# Interface mutations in a nanobody designed against an aspartyl protease

Target, an aspartyl protease from Oscillatoriophycideae: MIQGEFNNRGELFFEVGLISADGEIVPVMAMLDTGFTGWLAIDNQDADSLGWRNYNYTRDMQTARGEAQFNLYEGKVVIEEEEFTVEVLGGNELVNIILGVLWLRTKRLVVDFPMGVLTLG

Starting nanobody (both chains numbered sequentially): QVQLQESGGGLVQPGGSLRLSCAASGFTISDYFMSWVRQAPGEGREWVSYINQAFGSTYYADSVKGRFTIARDNVKNTLYLLMDSLKSDDTAVYYCARSKIILRGYLNLDAIDVWGQGTQVTVSS

This is the structural model for those sequences.
């Protein structure tokens, strides 16, 4: 179970580790977005910086602005000292690192704004 | 001995231009992400731009896109920031910085392992 933070717009942020191809764990604040139906979305430049292998395929995903194409990568995420190898969607000019709803199939999300409680685990 | 030394700051009128330089010693700048970070009076540090290692791509903050250009000279081991169309909001101390990795999706000052001393840029009429 990890503690999260609300930003000033009430968006849900959790610290997770991204593991580079060289094995370096890079701590990031990632936004949990229940509107994203995958594991992880990241900017294409950041996937390249992490050295993650591009599969050279694209996937269409529904967004608030309609369907968009994303590149596919394989990436590694650390949550609670546990490592996960997941499919990663890379987009252009993404301003956040995004955790999708697939994490919630095995992890409980608790959001309690009045009490200031945000947990994942 | 790893060092970054900035120069080229000064007083300039709005609409003017400056070129900041950052001489690196003790390491090869093309092996690292190199950044410009600024701090305006009474404010926190703000990421201005970075350039990825080797042939990497560049990042610019929205407030400087189209006006500022980050560049490096691998022969001189020197990082540059070319600043055009300067505004009063650009007044700050500008720092050269080194990192092993920077992610645009989460700009984290703790990723910086070497800071320069900073150079003052003042934009005023």
């Amino acid at each position: 179970m990890i503690q999260g933070e609300f930003n000033n717009r009430g968006e849900l942020f959790f610290e997770v580790g991204l593991i580079s191809a060289d094995g370096e764990i890079v701590p990031v604040m990632a936004m949990l977005d229940t509107g994203f139906t995958g594991w992880l979305a990241i900017d294409n430049q950041d996937a390249d910086s992490l050295g993650w292998r591009n599969y050279n395929y694209t996937r269409d995903m529904q967004t608030a602005r309609g369907e968009a194409q994303f590149n596919l990568y394989e990436g590694k995420v650390v949550i609670e000292e546990e490592e996960f190898t997941v499919e990663v969607l890379g987009g252009n000019e993404l301003v956040n690192i995004i955790l999708g709803v697939l994490w919630l199939r095995t992890k409980r999300l608790v959001v309690d704004f009045p009490m200031g409680v945000l947990t994942l685990g | 001995q790893v060092q970054l030394q900035e120069s080229g700051g000064g007083l300039v009128q709005p609409g003017g231009s400056l070129r900041l330089s950052c001489a690196a010693s003790g390491f090869t700048i093309s092996d690292y992400f190199m950044s410009w970070v600024r701090q305006a009076p009474g404010e926190g540090r703000e990421w201005v731009s970075y350039i990825n290692q080797a042939f990497g791509s560049t990042y610019y903050a929205d407030s400087v896109k189209g006006r500022f250009t980050i560049a490096r000279d691998n022969v001189k081991n020197t990082l540059y920031l070319l600043m055009d169309s300067l505004k009063s909001d650009d007044t700050a101390v500008y720092y050269c910085a080194r990192s092993k990795i920077i992610l645009r999706g989460y700009l984290n000052l703790d990723a910086i392992d070497v800071w320069g001393q900073g150079t003052q840029v003042t934009v005023s009429s």

All structures and changes in binding described here were predicted by computation rather than measured.

## CDR3 against the target's helix and strands

Introducing Leu103→Lys into CDR3 of the binder greatly decreased its predicted affinity for the target. In the starting design, Leu103 lay against Asp46 and Leu50 of a target helix. The variant could not be placed reliably on the target, so its contacts were unknown. Although lysine can pair with aspartate, the cost of burying a charge beside Leu50 probably outweighed any such benefit.

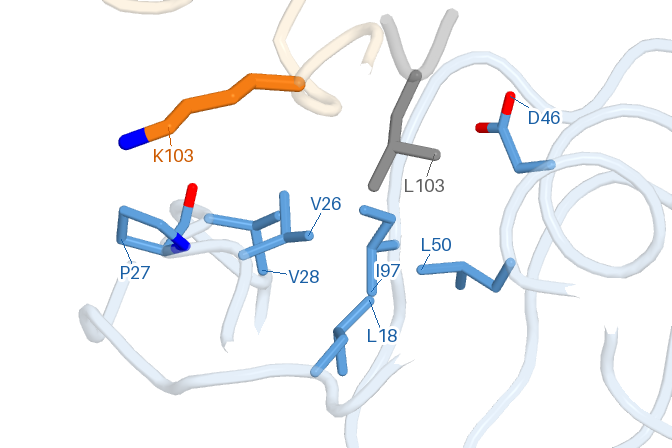
Leu103→Lys overlaid on the earlier pose, with the old side chain in gray, the new one in orange and target residues, including Val26, Asp46 and Leu50, in blue. Each close-up shows one of several predicted models, with close polar atoms joined by dashes; some don't hold up in repeat predictions, and the text doesn't count them.

The Tyr106→Pro variant was predicted to engage the target far less strongly than the starting design did. This CDR3 tyrosine had rested on the target's strand residues Val28 and Met29, and no dependable complex emerged with proline. Proline removes the aromatic surface and restricts the backbone, either of which could have unsettled the loop.

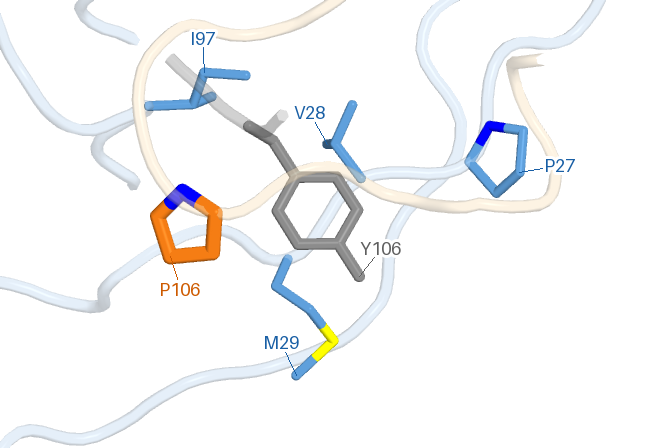
Tyr106→Pro overlaid on the earlier pose, beside target Pro27, Val28, Met29 and Ile97.

The computed affinity of the Tyr106→Phe variant, set against the starting design, came out far behind. Phenylalanine retains the ring that had met target Val28 and Met29 and lacks only the hydroxyl, yet the binding mode became uncertain. The tyrosine's contacts did not explain so large a loss.

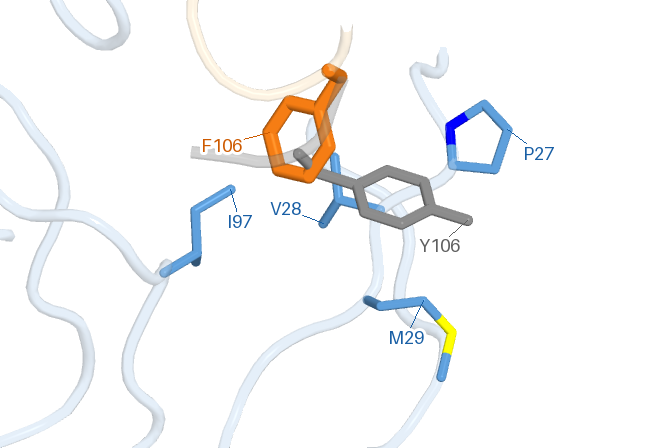
Tyr106→Phe beside target Pro27, Val28, Met29 and Ile97.

Introducing Ile101→Arg and Leu103→Ile together into CDR3 sharply lowered the modelled affinity. Binder Ile101 had contacted target Val26, Ser49 and Leu50, sharing Leu50 with binder Leu103. The variant yielded no trustworthy arrangement. Arginine may have been too polar for this largely nonpolar patch, or the β-branched isoleucine may have fitted poorly, but the effects could not be separated.

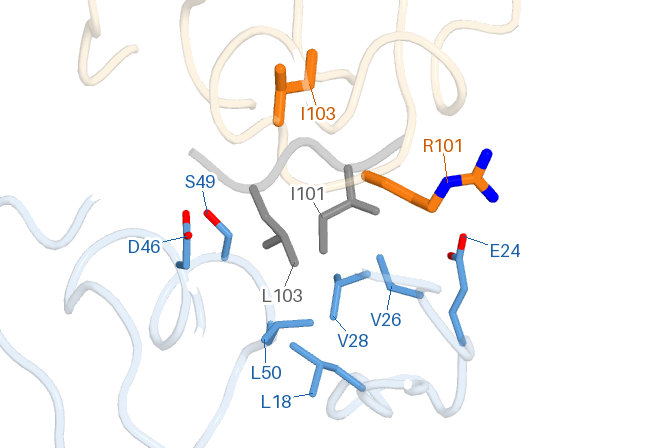
Ile101→Arg and Leu103→Ile overlaid on the earlier pose, near target Glu24, Val26, Asp46, Ser49 and Leu50.

## CDR2 and CDR3 around the helix aspartates

The Asn52→His variant, altered in CDR2, was expected to bind much less strongly than the starting design, which remained the best so far. Asn52 had only grazed target Ser49, and the histidine variant found no well-defined position. The bulkier ring may have been hard to accommodate near the helix, although that faint contact offered little explanation.

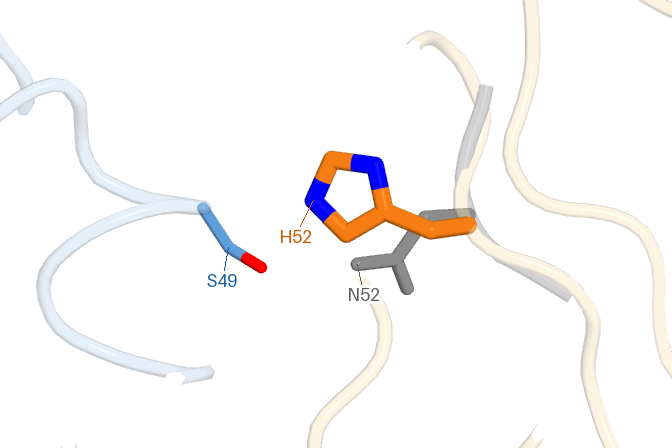
Asn52→His overlaid on the earlier pose, next to target Ser49.

The predicted affinity of the CDR3 variant Gly105→Thr came out ahead of that of the starting design. Glycine had offered only a backbone hydrogen bond to target Asp46. Threonine kept it, added a side-chain hydrogen bond to the same aspartate and settled against target Asp43 and Val95. Elsewhere, binder Tyr50 gained a hydrogen bond to target Gln45, as did binder Arg104 to the backbone of target Leu94. With both a hydroxyl and a methyl group, threonine appeared well suited to this boundary between acidic and nonpolar surface. The mutation was carried forward.

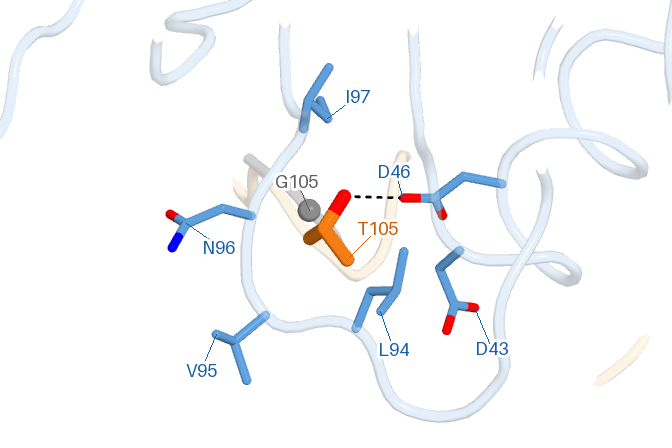
Gly105→Thr among target Asp43, Asp46, Leu94 and Val95.

Introducing Leu103→Lys into the Thr105 design caused a large drop in computed affinity. Here the leucine had touched target Val26 as well as Asp46 and Leu50, and lysine again gave no credible complex. The added hydrogen bonds nearby apparently could not compensate for a charge in this hydrophobic site.

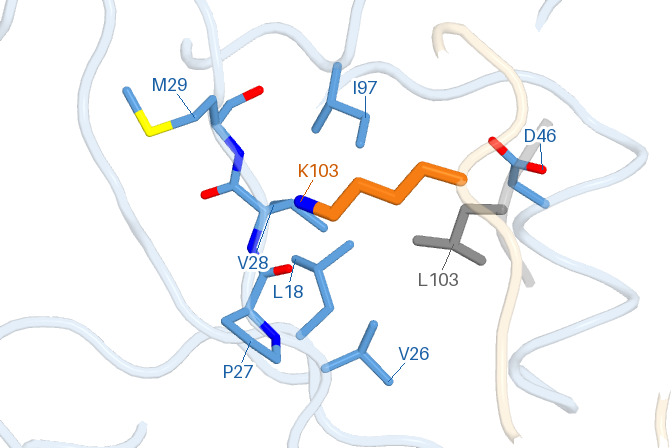
Leu103→Lys overlaid on the earlier pose, near target Leu18, Val26, Val28 and Asp46.

The Ala54→Lys variant was predicted to engage the target more strongly than the best design so far did. Neither residue at this CDR2 position held a persistent contact in this comparison, but binder Phe55 gained packing against target Asp48, and binder Ile101 against target Leu50. The benefit may have come from these adjustments or from longer-range attraction between lysine and the acidic target surface. Lys54 was retained alongside Thr105.

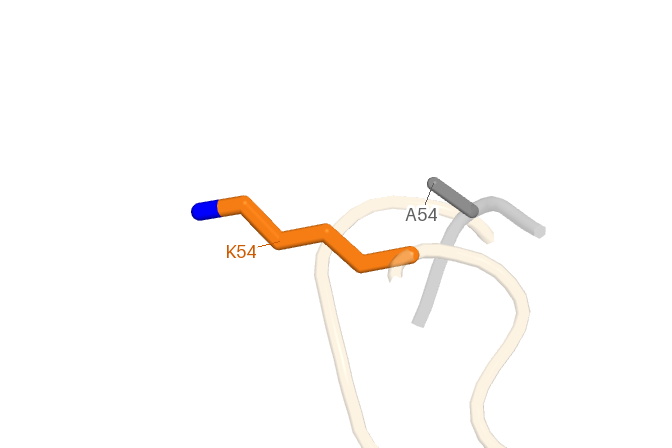
Ala54→Lys, with no target residue near enough to be drawn.

Set against this new best design, the modelled affinity of the double variant Leu103→Asn and Thr105→Glu fell far behind. Leu103 had covered target Val26, Asp46 and Leu50, while Thr105 had hydrogen-bonded to Asp46 and leaned on Val95. The new contacts could not be established. Asparagine plausibly sacrificed hydrophobic packing and glutamate may have been repelled by Asp46, so either mutation could have been responsible.

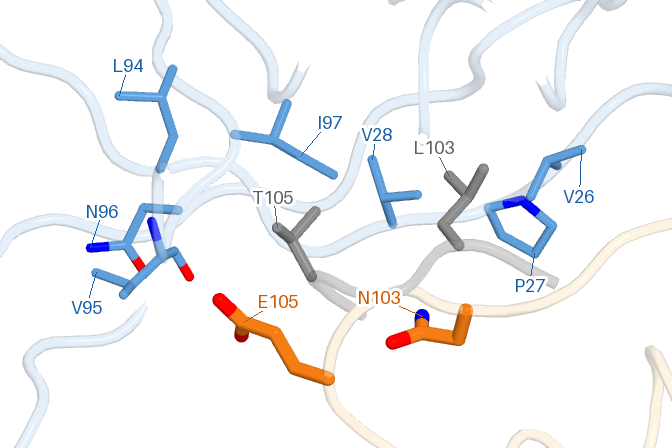
Leu103→Asn and Thr105→Glu overlaid on the earlier pose, near target Val26, Val28, Val95 and Ile97.

Introducing Phe55→Ser into CDR2 increased the binder's predicted affinity. The phenyl ring had lain across target Asp48 and Ser49, whereas serine formed a hydrogen bond to Asp48. A small hydroxyl-bearing residue probably suited the carboxylate better than a nonpolar ring did. Although binder Ile101 lost its contact with target Glu24, this became the best design so far.

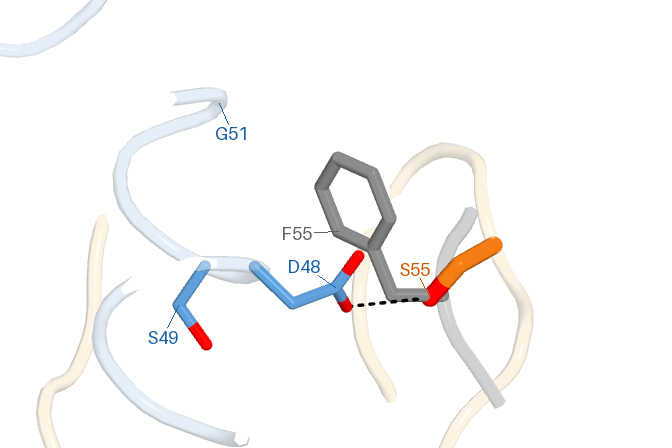
Phe55→Ser beside target Asp48, Ser49 and Gly51.

## CDR3 and CDR1 across the strand and helix surfaces

The Tyr106→Phe variant of the design carrying Lys54, Ser55 and Thr105 was expected to bind about as strongly as its parent. Both rings packed against target Pro27, Val28 and Met29. The variant also regained the hydrogen bond from binder Tyr50 to target Gln45 and the contact of binder Ile101 with target Glu24, without a net advantage, and it was not adopted. The hydroxyl thus seemed dispensable here, and the heavy penalty seen in the starting design evidently depended on the surrounding sequence.

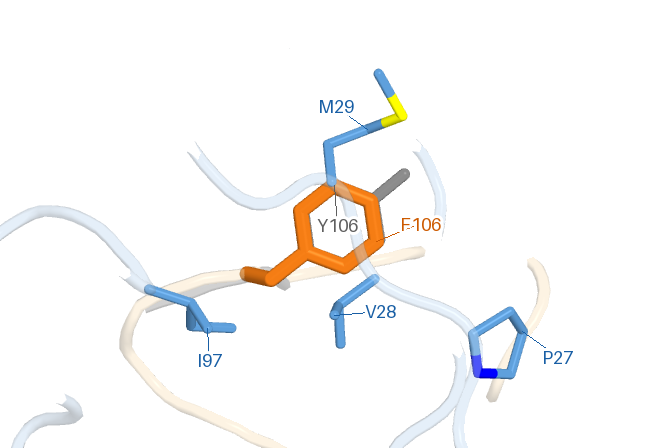
Tyr106→Phe facing target Pro27, Val28, Met29 and Ile97.

The computed affinity of a variant combining Ile102→Val with Tyr106→Phe came out ahead of that of the best design so far. Valine, like isoleucine, only brushed target Ser49, and Phe106 preserved the packing on target Pro27, Val28 and Met29. Binder Arg104 gained a contact with target Asp43. Because Tyr106→Phe alone had been neutral in this background, the gain pointed to Val102, by itself or together with Phe106. Its own contact did not explain the effect, which may have reflected a subtle repositioning of CDR3. Both mutations were kept.

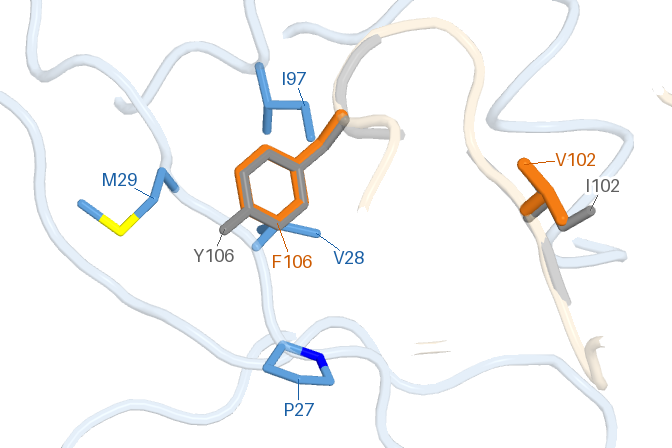
Tyr106→Phe and Ile102→Val, shown with target Pro27, Val28, Met29 and Ile97.

Introducing Leu103→Trp into that design greatly reduced its predicted affinity. Leucine had fitted among target Val26, Asp46 and Leu50, whereas the tryptophan variant had no convincing placement. The indole was probably too large, suggesting that this site selected for size and shape as well as hydrophobicity.

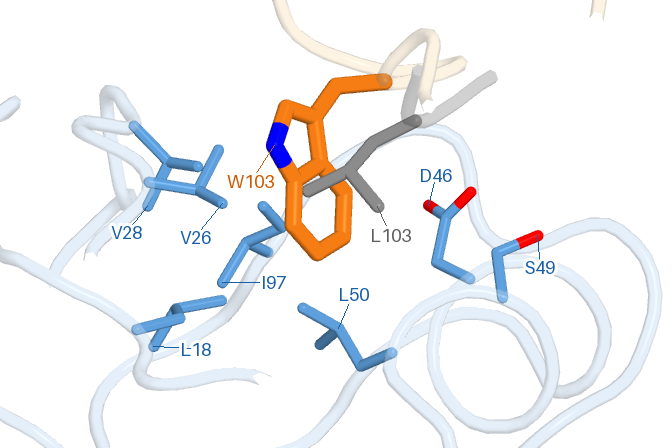
Leu103→Trp among target Leu18, Val26, Val28, Asp46 and Leu50.

The variant with Phe33→Tyr in CDR1 and Phe106→His in CDR3 was modelled to engage the target far less strongly than the best design so far did. At position 33, packing on target Ser49 gave way to a hydrogen bond with it. His106 kept the contact with target Val28, reached Ile97 and hydrogen-bonded to the Met29 backbone, but no longer packed against Pro27 or Met29. In CDR2, Asn52 and Ser55 lost their hydrogen bonds to target Asp48, and the Thr58 backbone lost its bond to target Gln45. The new polar contacts apparently did not repay these losses, though neither mutation could be singled out.

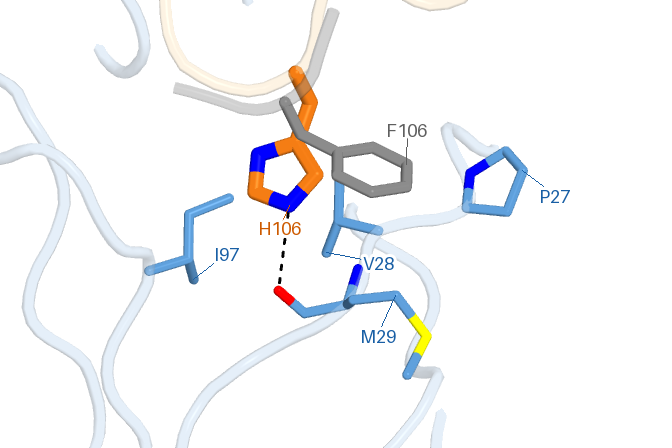
Phe106→His beside target Pro27, Val28, Met29 and Ile97.

The predicted affinity of the variant pairing Phe33→Ser with Thr105→Lys trailed far behind that of the best design so far. Phe33 had rested on target Ser49, and Thr105 had engaged target Asp46 and Val95. No reliable geometry was obtained for their replacements. Serine removed aromatic surface, while lysine, despite its complementary charge, may have been too long to reproduce threonine's fit. Their separate contributions remained unresolved.

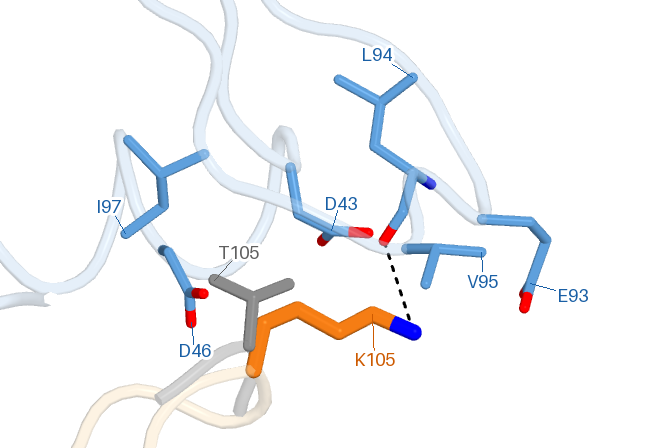
Thr105→Lys near target Asp43, Asp46, Glu93 and Val95.

## The interface as a whole

The best design overall carried Ala54→Lys, Phe55→Ser, Ile102→Val, Gly105→Thr and Tyr106→Phe. It was predicted to bind far more strongly than the starting nanobody, through a confidently modelled interface.

Final sequence: QVQLQESGGGLVQPGGSLRLSCAASGFTISDYFMSWVRQAPGEGREWVSYINQKSGSTYYADSVKGRFTIARDNVKNTLYLLMDSLKSDDTAVYYCARSKIVLRTFLNLDAIDVWGQGTQVTVSS

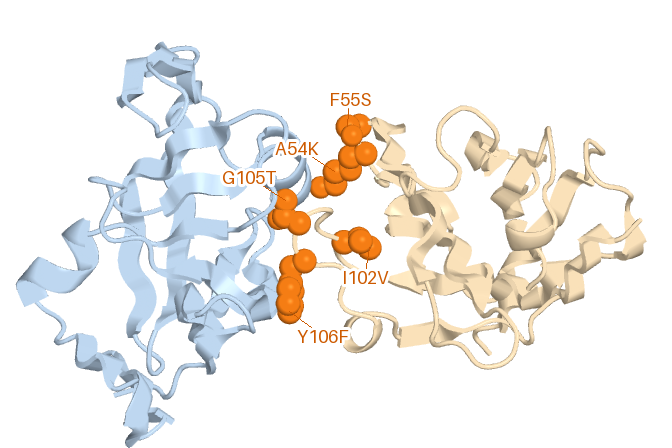
The whole final complex, with the target in pale blue, the binder in pale orange and the side chains that differ from the start as orange spheres.

The predictions favored a hydrophobic CDR3 centre, with binder Ile101 against target Glu24 and Val26, and a leucine at 103 among target Val26, Asp46 and Leu50. Position 106 suited an aromatic ring over target Pro27, Val28 and Met29, although phenylalanine matched tyrosine only after other mutations were in place. Valine was preferred at 102 alongside Phe106, and binder Phe33 remained against target Ser49.

Around this centre, the predictions favored hydrogen-bond donors and positive charges facing the target's acidic residues. Short polar side chains served the helix, with binder Thr105 at Asp46 and binder Asn52 and Ser55 at Asp48, while binder Tyr50 and the Thr58 backbone held target Gln45. In the final model, binder Lys54, Lys100 and Arg104 formed salt bridges with target Asp22, Glu24 and Asp43, respectively, although of these only position 54 had been varied.

The predictions disfavored lysine or tryptophan at binder position 103, proline at 106 and histidine at 52. Charged residues at 101 or 105, isoleucine or asparagine at 103, histidine at 106 and replacements of Phe33 fared poorly in double mutants, so the case against each was less certain. Overall, the models favored keeping positive charge at the edge of the site and closely fitting nonpolar side chains at its centre.